# Designing a nanobody against a ComEA family protein

A glutamate on a helix, close to a valine-rich strand, marks this site on the ComEA family DNA-binding protein of Candidatus Cyanaurora vandensis. All structures and binding effects described here are computed, not measured.

Target sequence: QHKKHVTIHHKHRRPALGDAPTVRSAPLKPDAPKTVKSSTVVVDLNRATATELQQVKGIGKATADKIMAGRPYTAPTELVTKKVMSQKQFDKYKAQFTVTQ

Starting nanobody: QVQLQQSGGGLVQAGGSLRLSCAASGRISSDYSMGWFRQAPGKEREFVGGIRWSSGMLTYADSVRGRFTISRDDAKATVYLQMNSLKPEDTAVYYCATYTYPGGIVEEDEVDIWGQGTQVTVSS

Structure prediction before any mutation:
Amino acid sequence: QHKKHVTIHHKHRRPALGDAPTVRSAPLKPDAPKTVKSSTVVVDLNRATATELQQVKGIGKATADKIMAGRPYTAPTELVTKKVMSQKQFDKYKAQFTVTQ
Amino acid sequence: QVQLQQSGGGLVQAGGSLRLSCAASGRISSDYSMGWFRQAPGKEREFVGGIRWSSGMLTYADSVRGRFTISRDDAKATVYLQMNSLKPEDTAVYYCATYTYPGGIVEEDEVDIWGQGTQVTVSS
Repeated sequence: QHKKHVTIHHKHRRPALGDAPTVRSAPLKPDAPKTVKSSTVVVDLNRATATELQQVKGIGKATADKIMAGRPYTAPTELVTKKVMSQKQFDKYKAQFTVTQ
Repeated sequence: QVQLQQSGGGLVQAGGSLRLSCAASGRISSDYSMGWFRQAPGKEREFVGGIRWSSGMLTYADSVRGRFTISRDDAKATVYLQMNSLKPEDTAVYYCATYTYPGGIVEEDEVDIWGQGTQVTVSS
């Protein structure tokens, strides 16, 4: 957490909440990013964590869980054929999915 | 101890393409990401895009979306930046970097290790 300063300074910050960021003076974020410039993510359907899958707009926890349950994928279109999402939803976000074989 | 060795770069006409490479020597943990920053004259160093090694997740700054593509070769511990449709404003020194994954745009002070930098010059 970077907004808490008492005398310190470093980058290894994981605000796992039970863990105080005490190792040195100014632990870093994991909390909110700064004022955000826009970015686009692409997730690998076979390797992404549930949290990473949810970074795609339109993908909530339930859909992320369905994606993981349907692994492995050989092509992103299998999201539709395995009924993880509708064709309409897939078309909207398909540029943000990839499959590594 | 990880070291980053960059290759590629050079002079190209607007509309052209270049591919940059960055090979990591030493051990990269599955929690690391590799990515690219660039610094144009008189400007701050800015994030271009990156890949989280464990998951393959790619992140791109919107200024390069659709024109630049990041890929990797796991066996060579190498990340690539394919730059297409280059514009004079893409002229910069490009830096490879490693960092611990935080998601989203990566700031300069979040980088663990920098590559040596390579000049890309796009002439009109």

Numbering is sequential along each chain. That glutamate, target Glu52, initially meets binder Arg52, Ser55 and Met57, while binder Leu58, Tyr60 and Asp62 form backbone hydrogen bonds with target Val42, Thr40 and Ser38. Each candidate is compared with the parent sequence, the best design so far.

## 1. Met57 to Leu

Problem: What does swapping binder Met57 to Leu in CDR2 do?

Solution: The modelled interface deteriorates, so Met57 stays. Methionine rests against target Val41, Val43 and Glu52, whereas the leucine candidate cannot be placed reliably. Leucine is also hydrophobic, but its shorter, branched shape may cover this patch poorly.

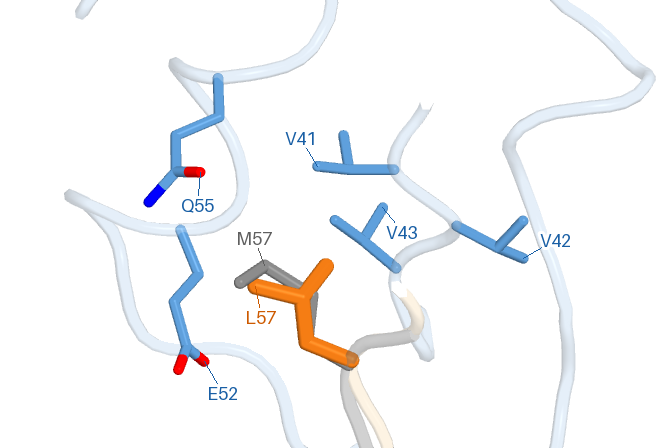
Met57 to Leu on the parent's pose near target Val41, Val43 and Glu52, with the old side chain gray, the new one orange and target residues blue. Here and below, any dashes link polar atoms that lie close in one sampled model; a bond that most other predictions lack is treated as absent in the text.

## 2. Ser55 to Asn

Problem: How does binder Ser55 to Asn, also in CDR2, fare?

Solution: It is expected to reduce affinity sharply and is dropped. Serine hydrogen-bonds to target Glu52; with asparagine, no dependable complex emerges. An amide can donate hydrogen bonds too, so size or geometry may be the obstacle.

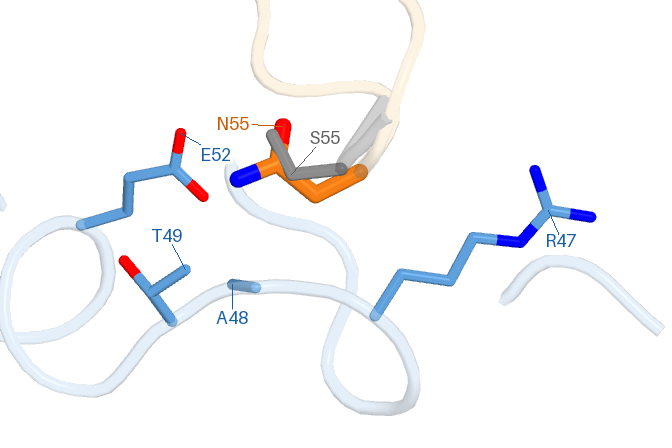
Ser55 to Asn, overlaid near target Arg47 and Glu52.

## 3. Ser55 to Tyr

Problem: What about changing binder Ser55 to Tyr?

Solution: This candidate is far less likely to bind, by the model, and serine remains. Its position on the target is uncertain. Tyrosine keeps a hydroxyl, but probably holds it too far out to reproduce serine's bond to target Glu52.

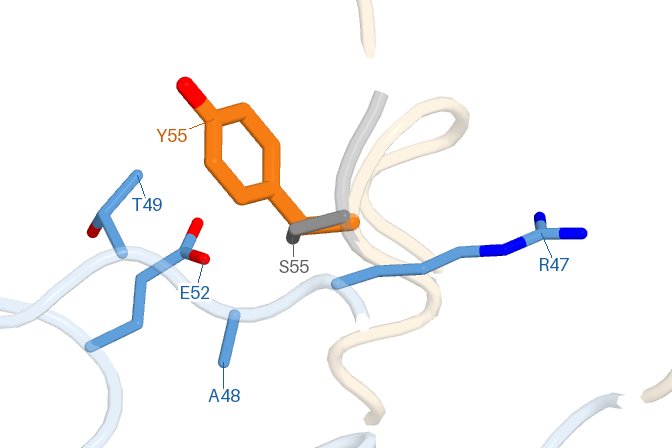
Ser55 to Tyr, overlaid near target Arg47, Thr49 and Glu52.

## 4. Met57 to Phe

Problem: What follows from binder Met57 to Phe?

Solution: The modelled interface improves, and this becomes the parent sequence. Phenylalanine keeps the contacts with target Val41, Val43 and Glu52 and adds Pro33 and Gln55, suggesting that a broad ring covers the patch more fully.

The nanobody also shifts. Its Trp53 and Ile105 gain backbone hydrogen bonds to target Arg47 and Lys34 respectively, and its Pro102 meets target Pro30, while Ile105 leaves target Lys37.

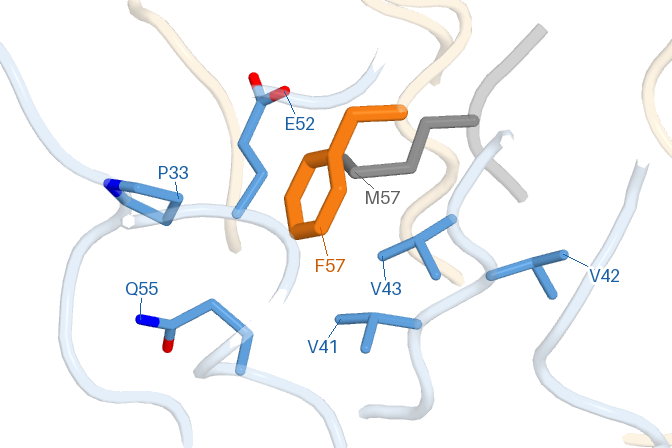
Met57 to Phe among target Pro33, Val41, Val43, Glu52 and Gln55.

## 5. Ser54 to Tyr

Problem: What is the effect of binder Ser54 to Tyr in CDR2?

Solution: The swap is expected to hurt badly and is discarded. Ser54 has a backbone hydrogen bond to target Arg47, but the candidate finds no convincing fit. A bulky ring may disturb the loop shape behind that bond.

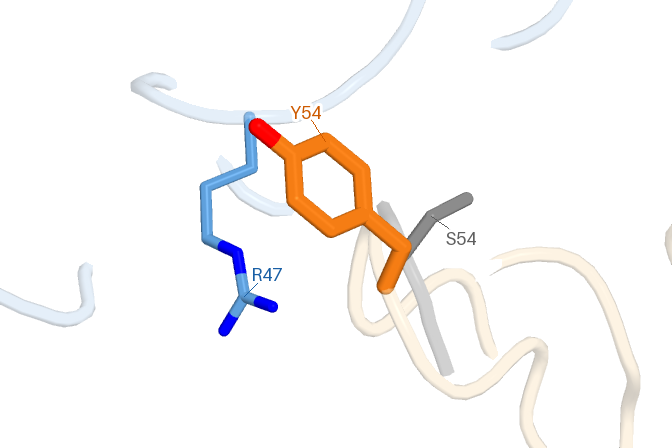
Ser54 to Tyr, overlaid beside target Arg47.

## 6. Leu58 to Arg

Problem: How does the interface respond to binder Leu58 to Arg in CDR2?

Solution: Predicted binding is essentially unchanged, so the parent sequence stands. Arginine preserves both the backbone pairing and the packing with target Val42, although the binder moves and its Asp62 loses a hydrogen bond to target Thr40. The backbone seems to matter more here than the side chain.

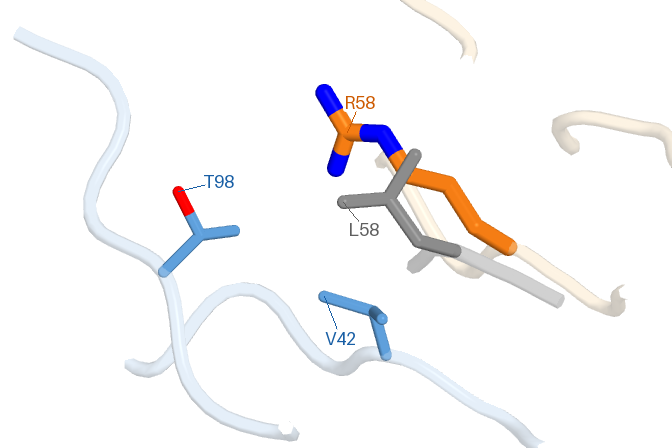
Leu58 to Arg near target Val42 and Thr98.

## 7. Ser55 to Lys and Leu58 to Asn

Problem: What happens when binder Ser55 to Lys accompanies Leu58 to Asn?

Solution: The modelled interface deteriorates severely, and neither swap is kept. The original residues bond to target Glu52 and Val42; the new pair leaves the complex unresolved. Earlier results cast suspicion on losing Ser55, but the two effects cannot be separated.

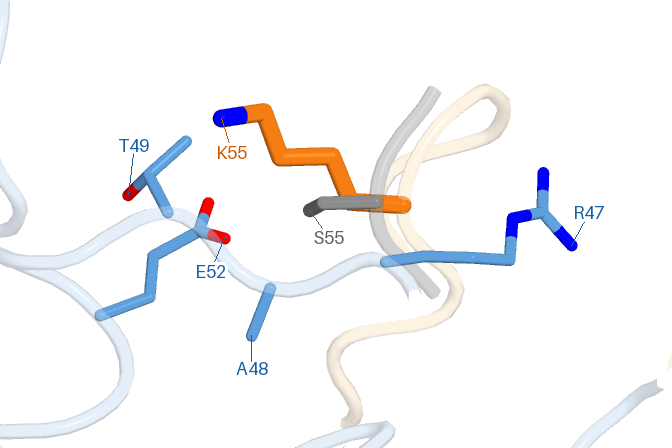
Ser55 to Lys, overlaid near target Arg47 and Glu52.

## 8. Ser54 to Gly and Pro102 to Leu

Problem: How does binder Ser54 to Gly combine with Pro102 to Leu in CDR3?

Solution: Binding becomes much less likely, by the model, and both are dropped. In the parent sequence, Ser54 bonds to target Arg47 and Pro102 lies against target Pro30 and Ala32. The candidate has no trustworthy placement, perhaps because either swap could loosen its loop.

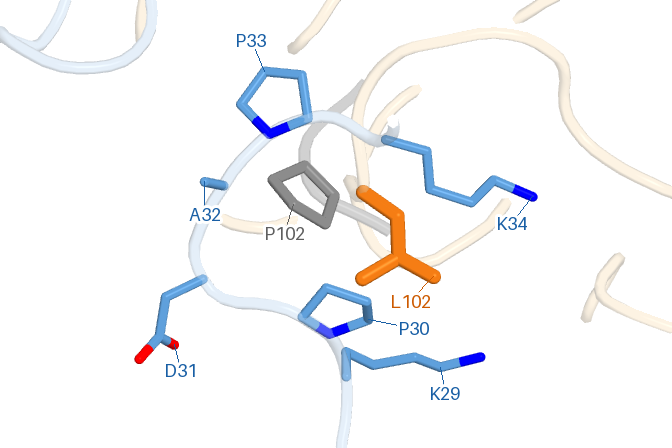
Pro102 to Leu, overlaid along target Lys29 through Lys34.

## 9. Thr100 to Asp

Problem: What does binder Thr100 to Asp do in CDR3?

Solution: It is expected to reduce affinity greatly, so threonine stays. Threonine touches target Lys29, which might seem to invite a negative charge, yet the aspartate candidate has no clear binding mode. Stripping water from the carboxylate may cost more than a salt bridge repays.

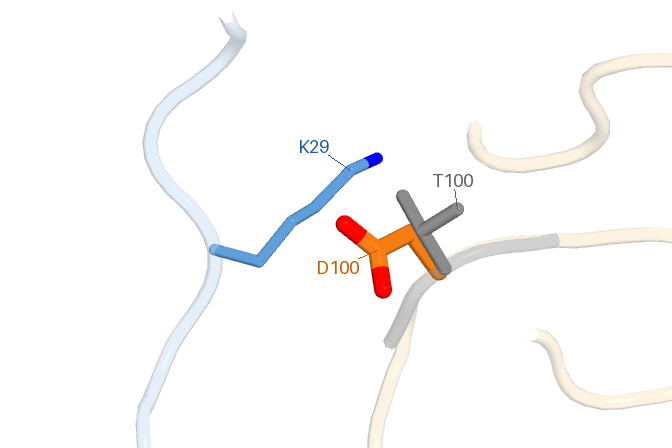
Binder Thr100 to Asp, overlaid beside target Lys29.

## 10. Leu58 to Pro

Problem: What comes of binder Leu58 to Pro?

Solution: The modelled interface deteriorates steeply, and leucine is retained. Its backbone pairing with target Val42 gives way to an uncertain arrangement. Proline lacks a backbone amide hydrogen, which plausibly explains why it fails where arginine is tolerated.

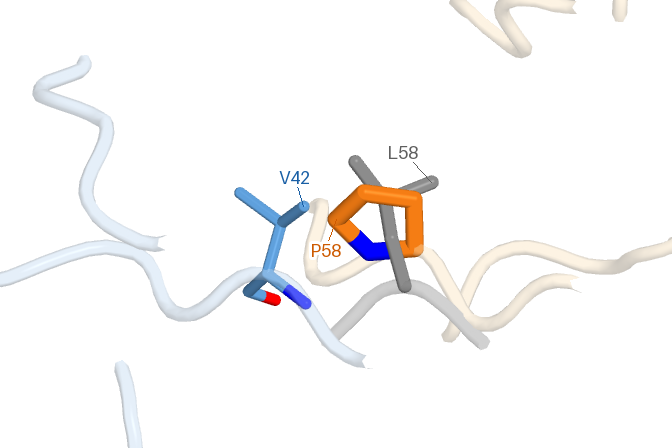
Leu58 to Pro, overlaid beside target Val42.

## 11. Gly103 to Phe

Problem: How does binder Gly103 to Phe in CDR3 fare?

Solution: It is expected to enhance affinity and joins the parent sequence. Glycine only grazes target Pro33 and Lys34, whereas phenylalanine lies against Thr51, Glu52 and Gln55 on the target helix. The ring probably covers the carbon portions of these polar side chains.

As the binder resettles, its Asp62 gains a hydrogen bond to the backbone of target Thr40. Binder Trp53 loses its bond to target Arg47, and binder Phe57 leaves target Pro33.

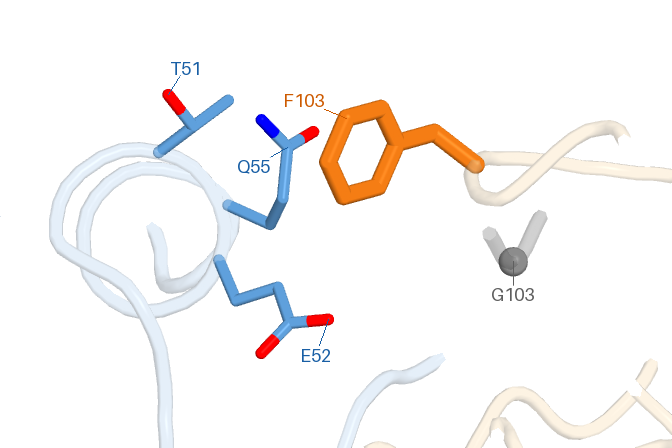
Gly103 to Phe beside target Thr51, Glu52 and Gln55.

## 12. Ser55 to Arg

Problem: What results from binder Ser55 to Arg?

Solution: By the model, this candidate is far less likely to bind, and it is set aside. Arginine could in principle replace serine's hydrogen bond to target Glu52 with a salt bridge, but no credible complex appears. Small size seems more important here than complementary charge.

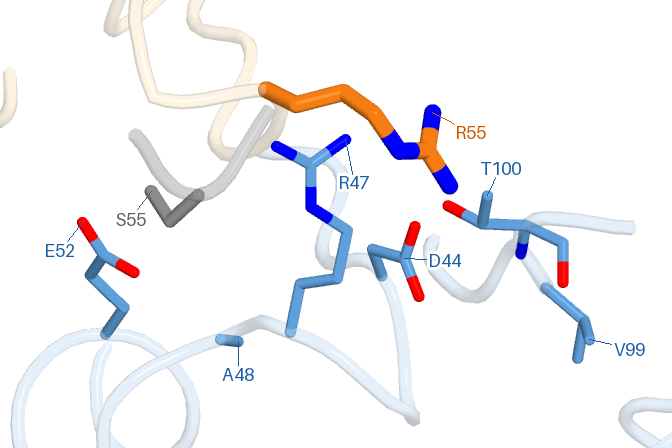
Ser55 to Arg, overlaid near target Asp44, Arg47 and Glu52.

## 13. Phe57 to Met

Problem: With Phe103 present, what does reverting binder Phe57 to Met do?

Solution: The reversal is expected to hurt greatly, so Phe57 stays. Without its ring against target Val41, Val43, Glu52 and Gln55, the binder's placement becomes doubtful. Phe103 apparently cannot stand in for it.

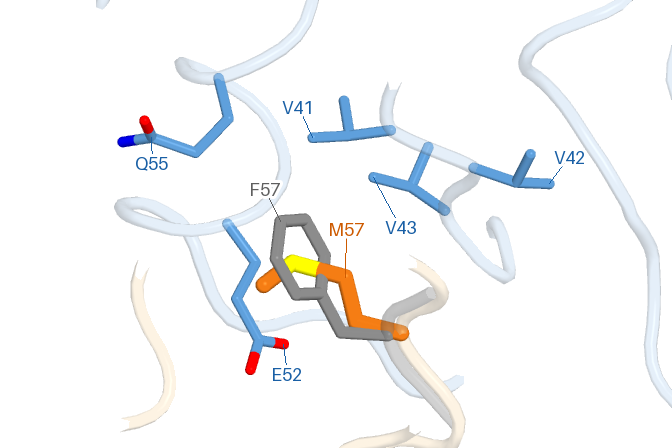
Phe57 to Met, overlaid near target Val41, Val43, Glu52 and Gln55.

## 14. Ser55 to Tyr and Phe103 to Met

Problem: What if binder Ser55 to Tyr comes with Phe103 to Met?

Solution: The modelled interface deteriorates drastically, and both are rejected. Serine's bond to target Glu52 and the ring on the target helix are removed, leaving no reliable fit. Tyr55 alone is very damaging in an earlier candidate, so this says little about Met103.

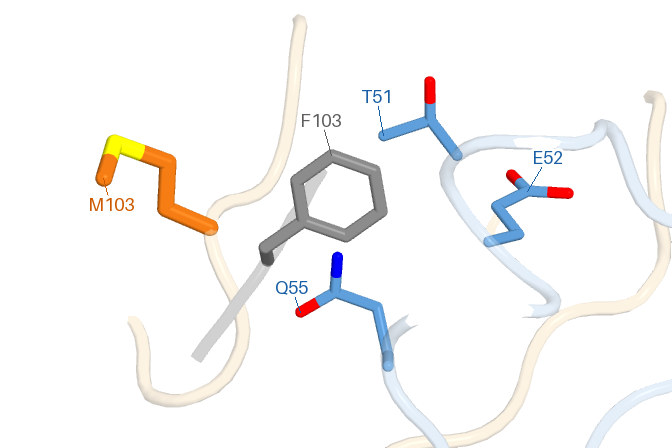
Phe103 to Met, overlaid near target Thr51, Glu52 and Gln55.

## 15. Arg52 to Ala

Problem: What is the effect of binder Arg52 to Ala in CDR2?

Solution: A large loss of affinity is predicted, and arginine remains. Alanine cannot form the salt bridge to target Glu52, and the candidate has no well-defined orientation. That charge pair probably anchors the loop.

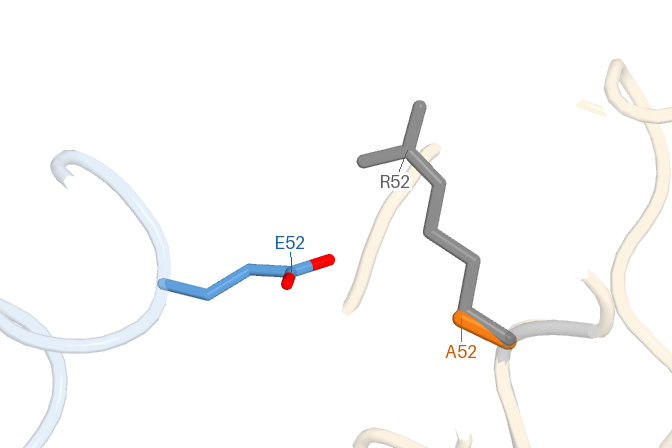
Binder Arg52 to Ala, overlaid beside target Glu52.

## 16. Glu108 to Gly and Asp112 to Met

Problem: How do binder Glu108 to Gly and Asp112 to Met fare together in CDR3?

Solution: The pair is expected to help, and both enter the parent sequence. The binder shifts, but neither position touches the target consistently before or after, so contacts do not explain the gain. Reduced negative charge or altered loop shape might contribute, and neither swap can be credited alone.

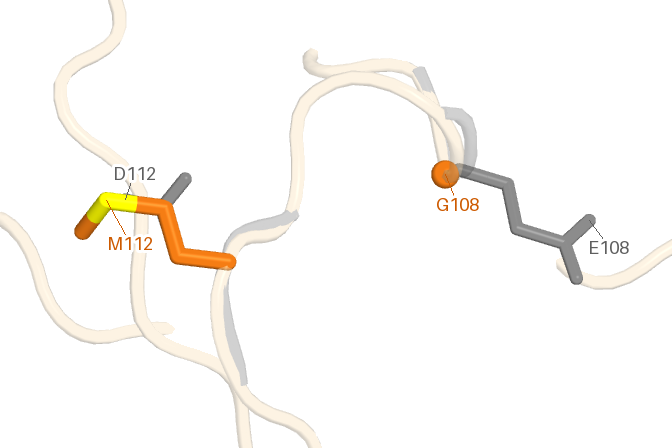
Glu108 to Gly and Asp112 to Met, with the old binder laid onto the new pose and no target residue close enough to draw.

## 17. Gly56 to Ser

Problem: What does binder Gly56 to Ser do in CDR2?

Solution: The modelled interface deteriorates, so glycine is kept. Glycine only brushes target Val42 and Arg47, while serine hydrogen-bonds to Arg47. However, the binder moves, its Ser54 loses the backbone bond to Arg47, and its Asp62 loses a hydrogen bond to target Ser38. These losses appear to outweigh the new bond.

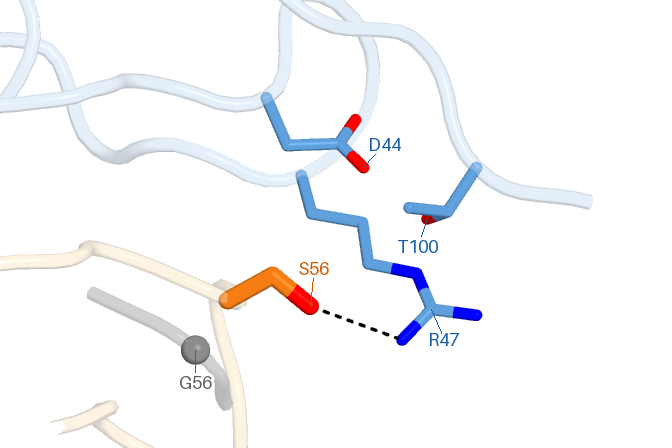
Gly56 to Ser near target Asp44, Arg47 and Thr100.

## 18. Ser54 to Asp

Problem: What follows from binder Ser54 to Asp?

Solution: The candidate is much less likely to bind, by the model, and is dropped. Although aspartate could attract target Arg47, serine's backbone bond to that residue gives way to an unsettled complex. As with the other swaps here, the loop's shape may depend on serine.

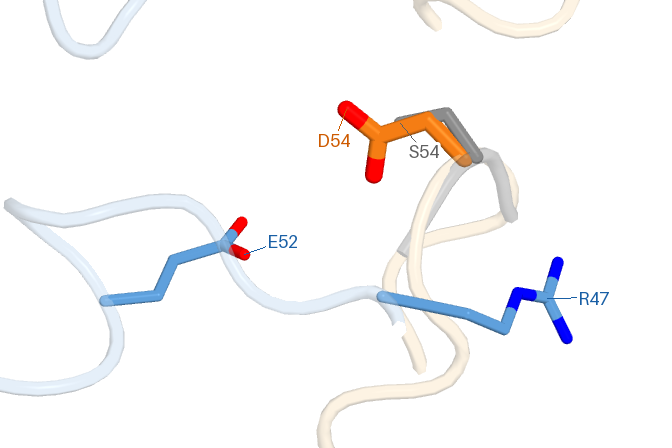
Ser54 to Asp, overlaid near target Arg47 and Glu52.

## What does this target want from a binder?

The best design carries Met57 to Phe, Gly103 to Phe, Glu108 to Gly and Asp112 to Met. By the model, it is far more likely to bind than the starting nanobody, and its interface is predicted with confidence.

Final sequence: QVQLQQSGGGLVQAGGSLRLSCAASGRISSDYSMGWFRQAPGKEREFVGGIRWSSGFLTYADSVRGRFTISRDDAKATVYLQMNSLKPEDTAVYYCATYTYPFGIVEGDEVMIWGQGTQVTVSS

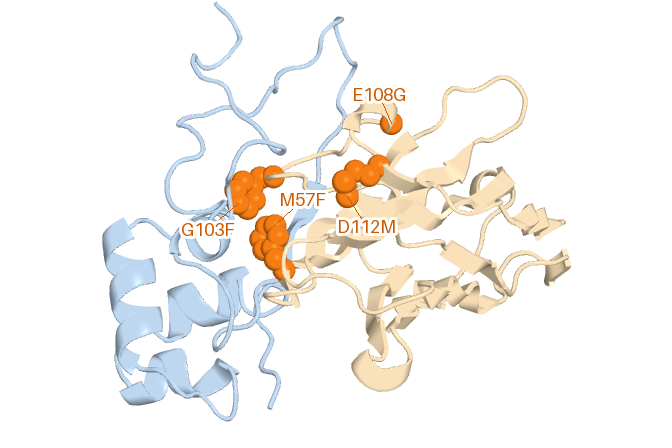
The final complex, with the target pale blue, the binder pale orange and side chains that differ from the start as orange spheres.

The predictions favor surrounding target Glu52 with a salt bridge from binder Arg52, a hydrogen bond from the small Ser55, and aromatic rings at 57 and 103 that also cover the target's valines and helix. They retain backbone pairing from binder Leu58, Tyr60 and Asp62 to target Val42, Thr40 and Ser38. They also favor binder Ser54 and Gly56 beside target Arg47, and Gly108 with Met112 as a pair.

In the binder, they disfavor larger residues at 54, 55 or 56, leucine or methionine at 57, proline at 58, aspartate at 100 and loss of Arg52. A nearby opposite charge on the target is not enough to make a charged swap favorable in these models.